# Comparing minibinder variants against the bacterial ferric uptake regulation protein

The target is the bacterial ferric uptake regulation protein.

Target sequence: MNDFTKILRNHKLRPTQQRVSLGKLLFGKGNRHVTAEILKHESDDENLKVSQATVYNVLNDFYNVGLLTKVNIDNDKTWYDTNVEHHYHIFNEKNSELVDLKPSEIDIKIPKKLSKDLIKKIDLVVKI

Starting binder sequence: NRRQRRQARKRRMLMRLLARAAGELGMSVEEALEDPDVVDFMLKVVLSDSEEDEEDIFRVLMEILKRRLQQ

All structures and binding outcomes described here are computed predictions, not measurements.

## 1. Lys44His

The first mutant carries Lys44His in helix 3 of the binder and is predicted to bind worse than the starting design. Lys44 lies against target Glu37 and forms a salt bridge with it. Histidine is shorter and mostly uncharged, so it probably cannot maintain that pairing, although the mutant has no reliable bound structure to confirm this. The starting design remains the baseline, the best design so far.

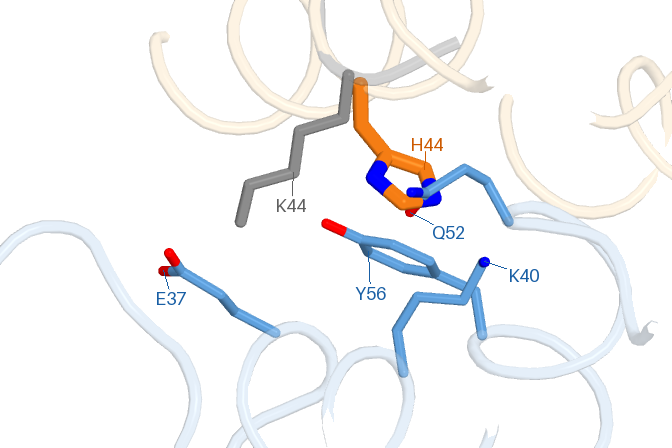
Lys44His overlaid on the baseline pose near target Glu37 and Lys40, with the old side chain gray, the new one orange and target residues blue. Here and below, any dashes link polar atoms that lie close in one sampled model; the text counts only contacts that most of the models share.

## 2. Asp37Lys

With Asp37Lys, also in helix 3, predicted binding is much stronger. Binder Asp37 only grazes target Asp76 and Thr78, whereas the lysine settles against Asn75 and Asp76 in that target loop. Binder Asp40 also comes into contact with target Asp76, despite their like charges. The likely benefit is that a long, positive side chain replaces a negative one beside an acidic stretch of the target. This mutant becomes the baseline.

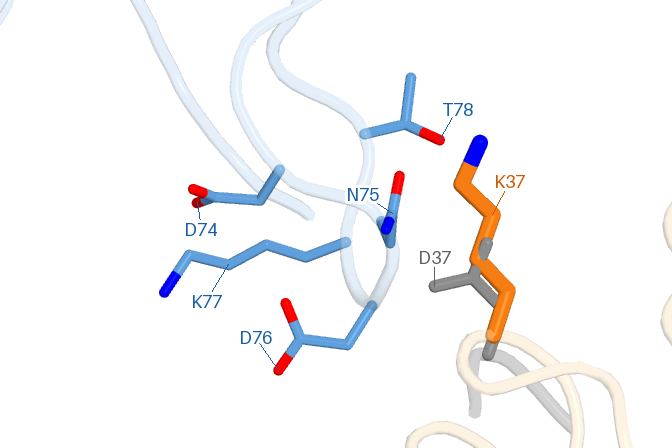
Asp37Lys beside the target loop from Asp74 to Thr78.

## 3. Val45Ser/Arg59Ser/Glu63His

Val45Ser/Arg59Ser/Glu63His is expected to be a far weaker binder. In the baseline, Val45 of helix 3 rests on target Gln52. In helix 4, Arg59 lies against target Asn57 and forms a salt bridge with target Asp61, while Glu63 hydrogen-bonds to target Asn60. The mutant cannot be placed reliably on the target. Lost packing and lost polar contacts could both contribute, but no single edit can be blamed, and none is kept.

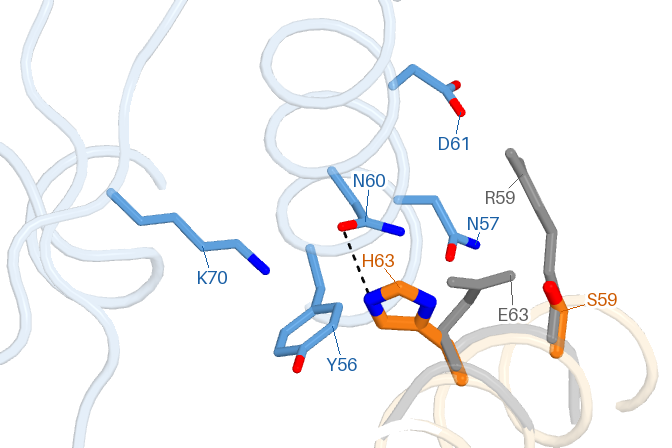
Glu63His and Arg59Ser with target Asn57, Asn60 and Asp61.

## 4. Lys37Ser/Glu52Tyr/Glu63Thr

The predicted effect of Lys37Ser/Glu52Tyr/Glu63Thr is strongly negative. Glu52, in the binder loop between helices 3 and 4, hydrogen-bonds to target Ser51 and to the backbone of target Gln52 and Ala53. A bulky, neutral tyrosine seems a poor substitute, but the contacts of binder Lys37 and Glu63 are also at stake. With no dependable pose to separate these effects, the cause stays open. The baseline is unchanged.

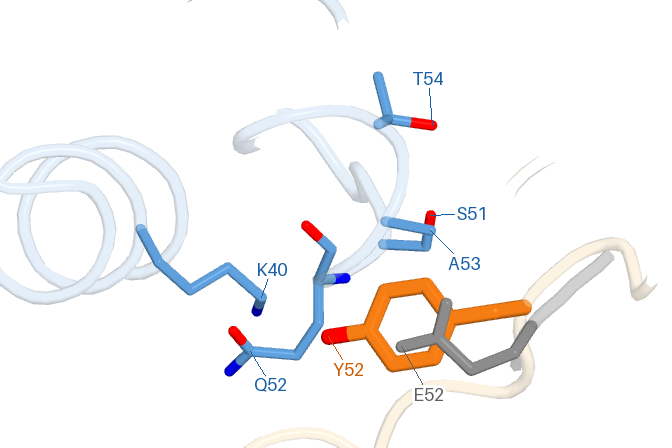
Glu52Tyr overlaid on the baseline pose beside target Ser51, Gln52 and Ala53.

## 5. Phe41Leu

Phe41Leu, in helix 3, is predicted to bind much worse. The binder's phenylalanine sits against target Ala53 and Tyr56, and with leucine no convincing complex emerges. Since leucine is also hydrophobic, the result suggests that this patch needs the size or flat face of the aromatic ring. Phe41 stays.

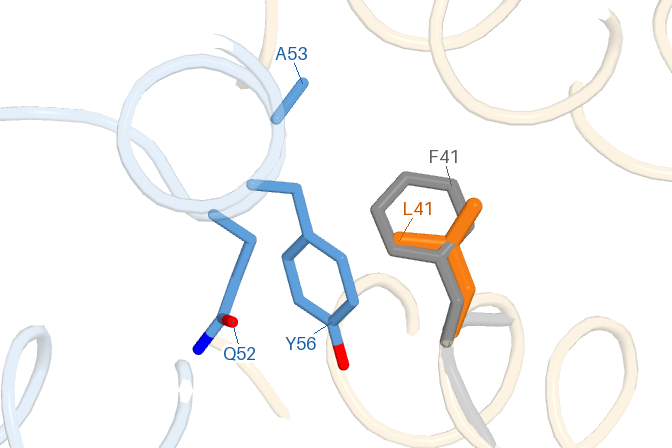
Phe41Leu superimposed on the baseline pose with target Gln52, Ala53 and Tyr56.

## 6. Pro36Asp

Predicted binding is weaker with Pro36Asp in helix 3. The proline touches target Asn75 and Asp76, while the aspartate keeps only Asp76. Binder Asp40 also loses its packing there, although binder Lys37 and Phe41 gain contacts with target Lys77 and Gln52, respectively. Another negative charge beside the acidic loop is probably unfavorable, and proline's rigidity may matter too. The edit is dropped.

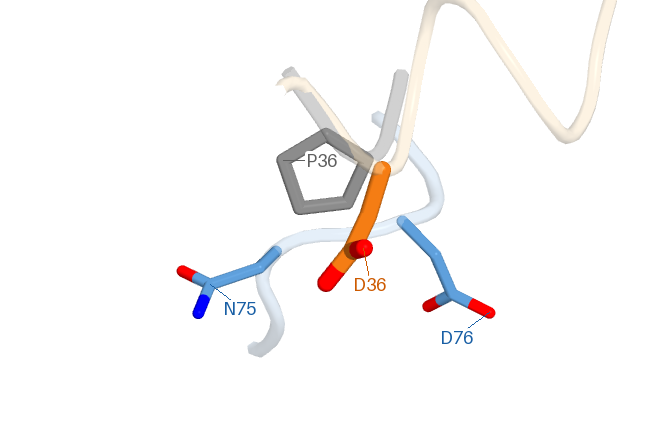
Pro36Asp next to target Asn75 and Asp76.

## 7. Phe41Arg

Phe41Arg has a large negative effect on predicted binding. Arginine is big, but it puts a flexible, charged side chain where the ring meets target Ala53 and Tyr56, and the mutant's position on the target is uncertain. Bulk alone apparently cannot replace aromatic packing, so the baseline stands.

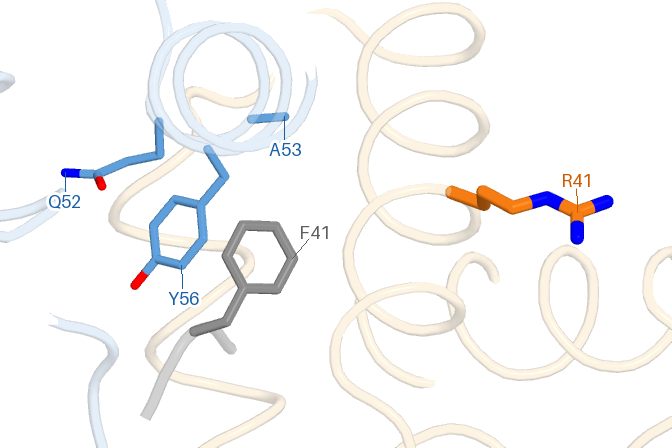
Phe41Arg overlaid on the baseline pose with target Gln52, Ala53 and Tyr56.

## 8. Lys37His

The Lys37His mutant is expected to be a weaker binder. Histidine contacts target Asp76 and Lys77 instead of Asn75 and Asp76. Binder Pro36 loses target Asn75, binder Asp40 stops packing against target Asp76, and binder Arg67 loses a hydrogen bond to target Asn64, though binder Phe41 picks up target Gln52. Lysine's reach and full positive charge appear to suit the acidic loop better, and it is retained.

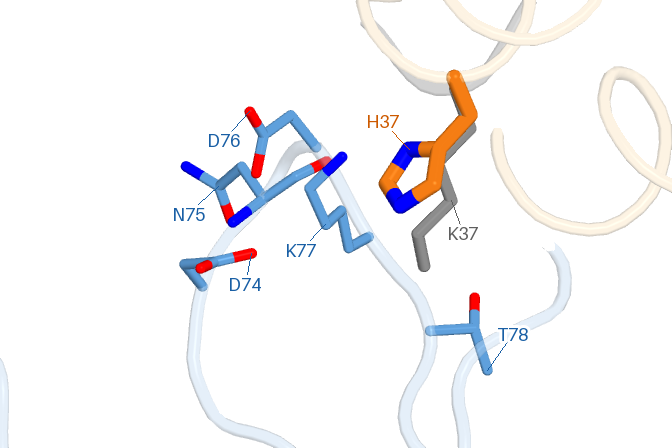
Lys37His beside target Asn75, Asp76 and Lys77.

## 9. Glu51Asp

Glu51Asp shortens an acidic side chain in the binder loop, and the predicted effect is negative. Both the old and the new residue make only marginal contact with target Ser51, so the contacts do not explain the difference. The baseline keeps Glu51.

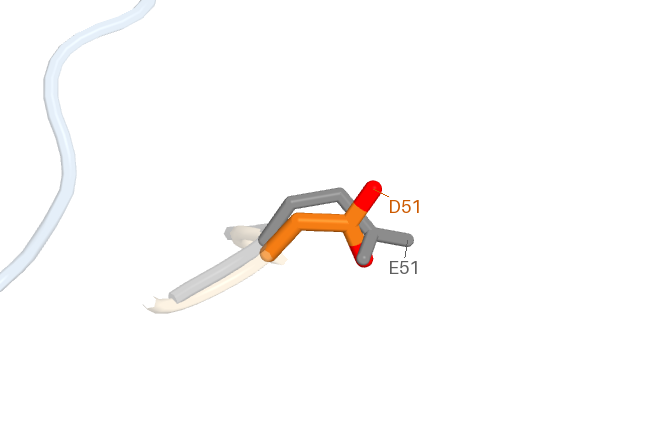
Glu51Asp, with no target residue near enough to be drawn.

## 10. Ile57Val

Ile57Val, in helix 4, is predicted to bind better. Valine keeps the branched, hydrophobic character of isoleucine with one carbon fewer. Either residue merely brushes target Ala53, leaving the gain without a clear explanation at the interface. Val57 joins Lys37 in the baseline.

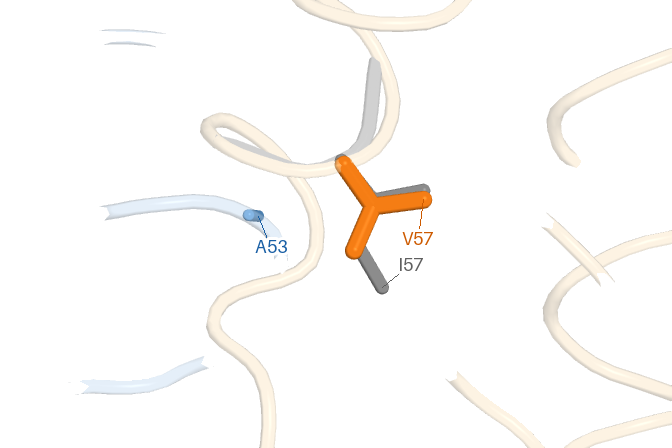
Ile57Val near target Ala53.

## 11. Lys37Ser/Arg59Gln/Glu63Ser

For Lys37Ser/Arg59Gln/Glu63Ser, predicted binding is far weaker. Binder Ser37 hydrogen-bonds to the backbone of target Asn75 but gives up the lysine's packing. Binder Gln59 loses the salt bridge to target Asp61 and hardly reaches target Asn57, while binder Ser63 loses the hydrogen bond to target Asn60. Shorter, neutral side chains seem to loosen both helices' hold, though their separate contributions are unknown. All three edits are discarded.

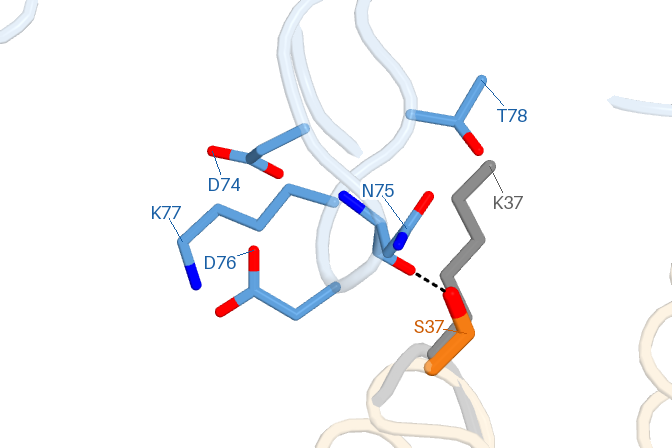
Lys37Ser against the target loop from Asp74 to Thr78.

## 12. Asp40Glu/Phe41Ser/Glu51Arg

Asp40Glu/Phe41Ser/Glu51Arg is predicted to bind far worse. It lengthens an acid near target Asp76, removes the ring from target Ala53 and Tyr56, and reverses a charge in the binder loop. No trustworthy pose results. Loss of the ring would fit the earlier Phe41 mutants, but this combination does not isolate it. The baseline holds.

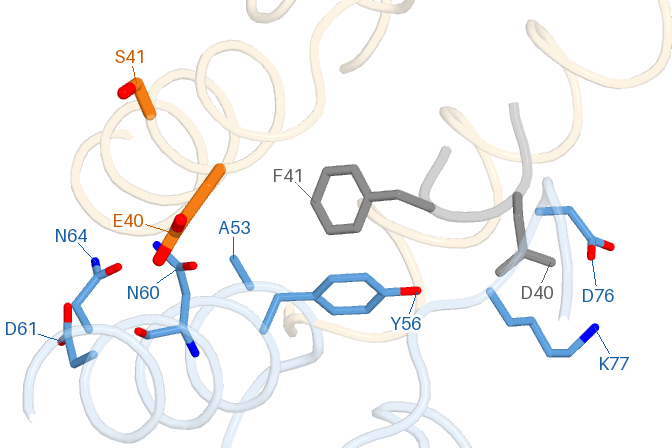
Phe41Ser and Asp40Glu overlaid on the baseline pose near target Ala53, Tyr56 and Asp76.

## 13. Glu52Pro

Glu52Pro is expected to make a much weaker binder. Proline has no carboxylate to accept hydrogen bonds from target Ser51 or the backbone of target Gln52 and Ala53, and it also restricts the shape of the binder loop. Either change could explain why no well-defined complex is predicted. The edit is not carried forward.

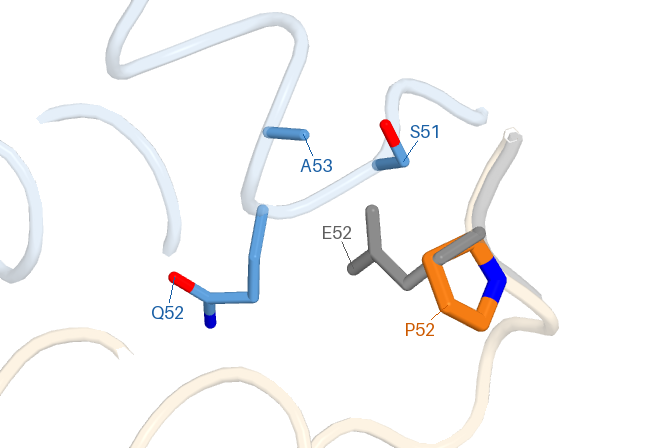
Glu52Pro superimposed on the baseline pose with target Ser51, Gln52 and Ala53.

## 14. Glu51Asn/Arg59Thr/Val60Tyr

With Glu51Asn/Arg59Thr/Val60Tyr, the predicted effect is strongly negative. Binder Val60, in helix 4, shares target Ala53 and Tyr56 with binder Phe41, and tyrosine may be too large for that space. Binder Thr59 cannot form the salt bridge to target Asp61, and Asn51 removes a charge from the binder loop. These remain possibilities, because the edits come together and the mutant's placement is unreliable. None is adopted.

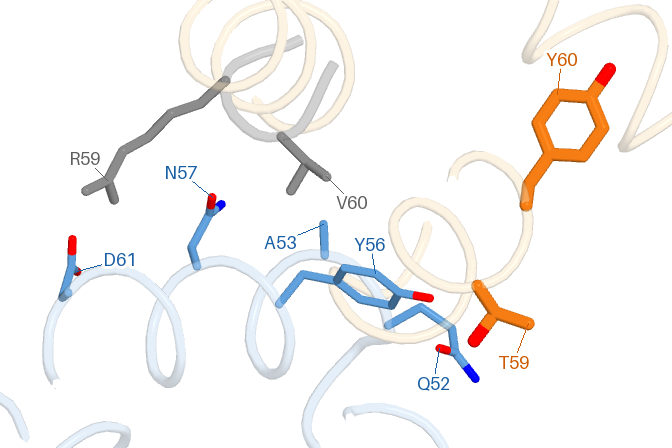
Val60Tyr and Arg59Thr overlaid on the baseline pose with target Ala53, Tyr56, Asn57 and Asp61.

## 15. Glu52Asp/Glu63Asn/Arg67Glu

Predicted binding is stronger with Glu52Asp/Glu63Asn/Arg67Glu. Binder Asp52 rests on target Ala53 and keeps the hydrogen bond to its backbone, while giving up those to target Ser51 and Gln52. Binder Asn63 only skims target Asn57 and Asn60, without the former hydrogen bond. Farther along helix 4, the old Arg67 hydrogen-bonds to target Asn60 and Asn64 and touches target Tyr63, but sits near the like charge of target Lys70. Glu67 trades those contacts for a salt bridge with that lysine.

Elsewhere, binder Lys37 gains a hydrogen bond to target Thr78, binder Val45 eases off target Gln52, and binder Ser50 loses its contacts with target Lys40 and Ser51. Turning repulsion into attraction is a plausible source of the gain, but no edit is tested alone. All three enter the baseline.

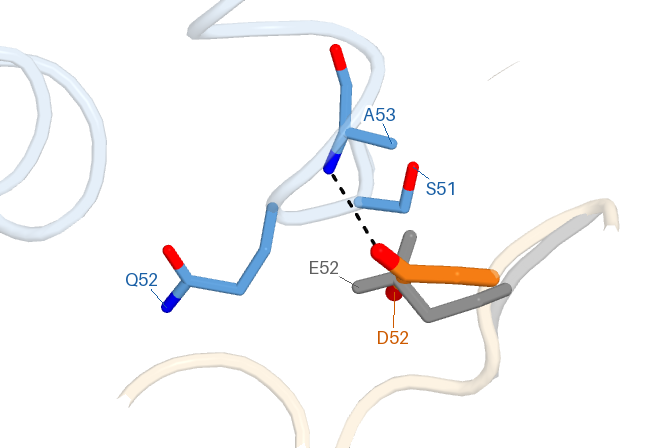
Glu52Asp beside target Ser51, Gln52 and Ala53.

## 16. Phe41Glu

The Phe41Glu mutant is predicted to bind much worse than the new baseline, and no credible bound arrangement is found. A carboxylate is costly to take out of water and probably offers target Ala53 and Tyr56 little of the ring's nonpolar contact. Phe41 is again retained.

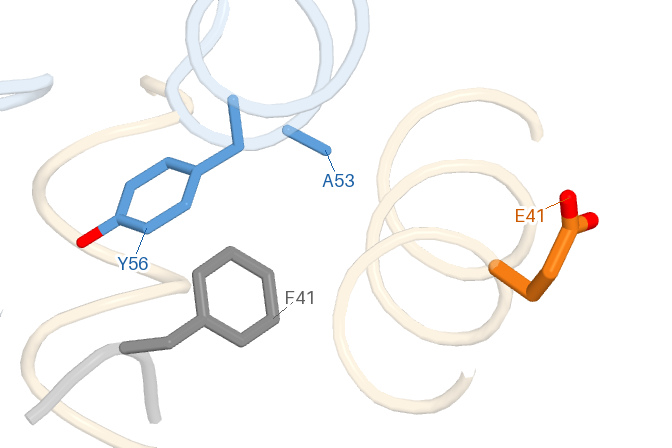
Phe41Glu overlaid on the baseline pose with target Ala53 and Tyr56.

## 17. Lys44Tyr/Asp52Ile/Val57Leu

Lys44Tyr/Asp52Ile/Val57Leu gives far weaker predicted binding. In the binder, Tyr44 lacks the charge that pairs with target Glu37, Ile52 has no side-chain acceptor for the backbone of target Ala53, and Leu57 enlarges a residue that scarcely meets the target. The pose is unresolved. Lost polar contacts would agree with the single edits at binder positions 44 and 52, but the blame cannot be apportioned. The baseline stays as it is.

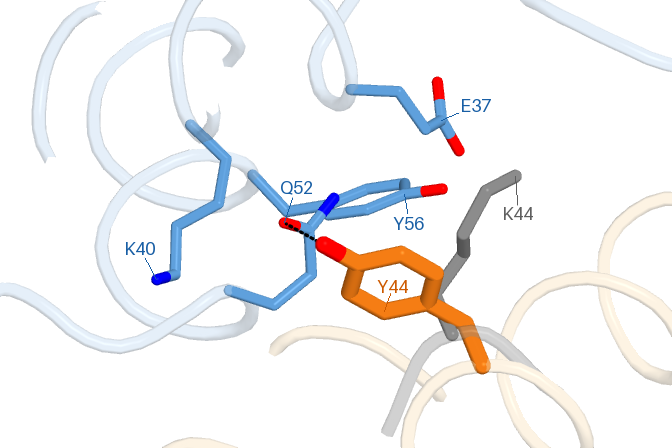
Lys44Tyr with target Glu37, Lys40, Gln52 and Tyr56.

## 18. Val45Tyr

Val45Tyr, in helix 3, is expected to be a much weaker binder. The valine now makes only light contact with target Gln52, yet the tyrosine mutant has no reliable pose. A light contact need not mean spare room: the ring may crowd the target or the binder itself, though the contacts do not establish this. Val45 is kept.

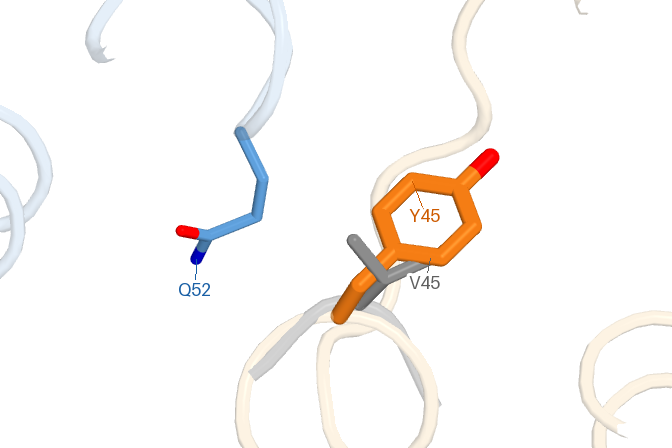
Val45Tyr superimposed on the baseline pose beside target Gln52.

## The final design and what the target wants

The best design overall is mutant 15, which carries Asp37Lys/Glu52Asp/Ile57Val/Glu63Asn/Arg67Glu and is predicted to bind far better than the start.

Final binder sequence: NRRQRRQARKRRMLMRLLARAAGELGMSVEEALEDPKVVDFMLKVVLSDSEDDEEDVFRVLMNILKERLQQ

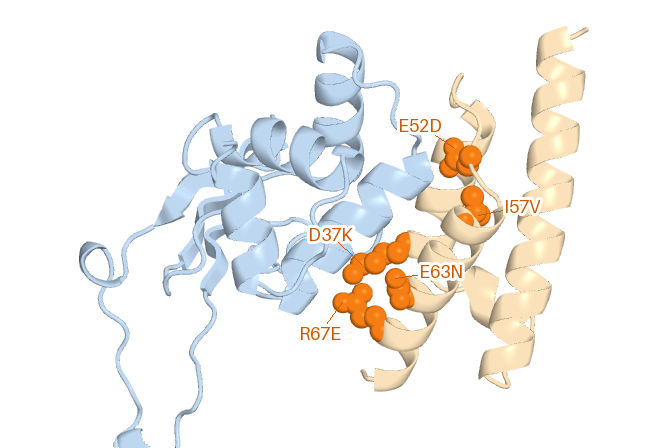
The final complex, with the target pale blue, the binder pale orange and side chains that differ from the start as orange spheres.

The predictions favor a small hydrophobic center, with binder Phe41 and Val60 against target Ala53 and Tyr56. Phenylalanine outperforms every replacement tried, while the evidence for a compact residue at binder position 60 comes only from a combined mutant.

Around this center, they favor complementary charges: binder Lys37 at the acidic loop around target Asp76, and binder Lys44 opposite target Glu37. Combined mutants also support binder Arg59 opposite target Asp61 and binder Glu67 opposite target Lys70. At binder position 52, either glutamate or aspartate can hydrogen-bond to the backbone of target Ala53. Binder Pro36 is preferred beside the acidic loop, and binder Glu51 and Val57 are favored for reasons the contacts do not reveal.

On the binder, the predictions argue against acids at positions 36 and 37, loss of the ring at 41, loss of the positive charge at 44, proline at 52 and a bulky ring at 45.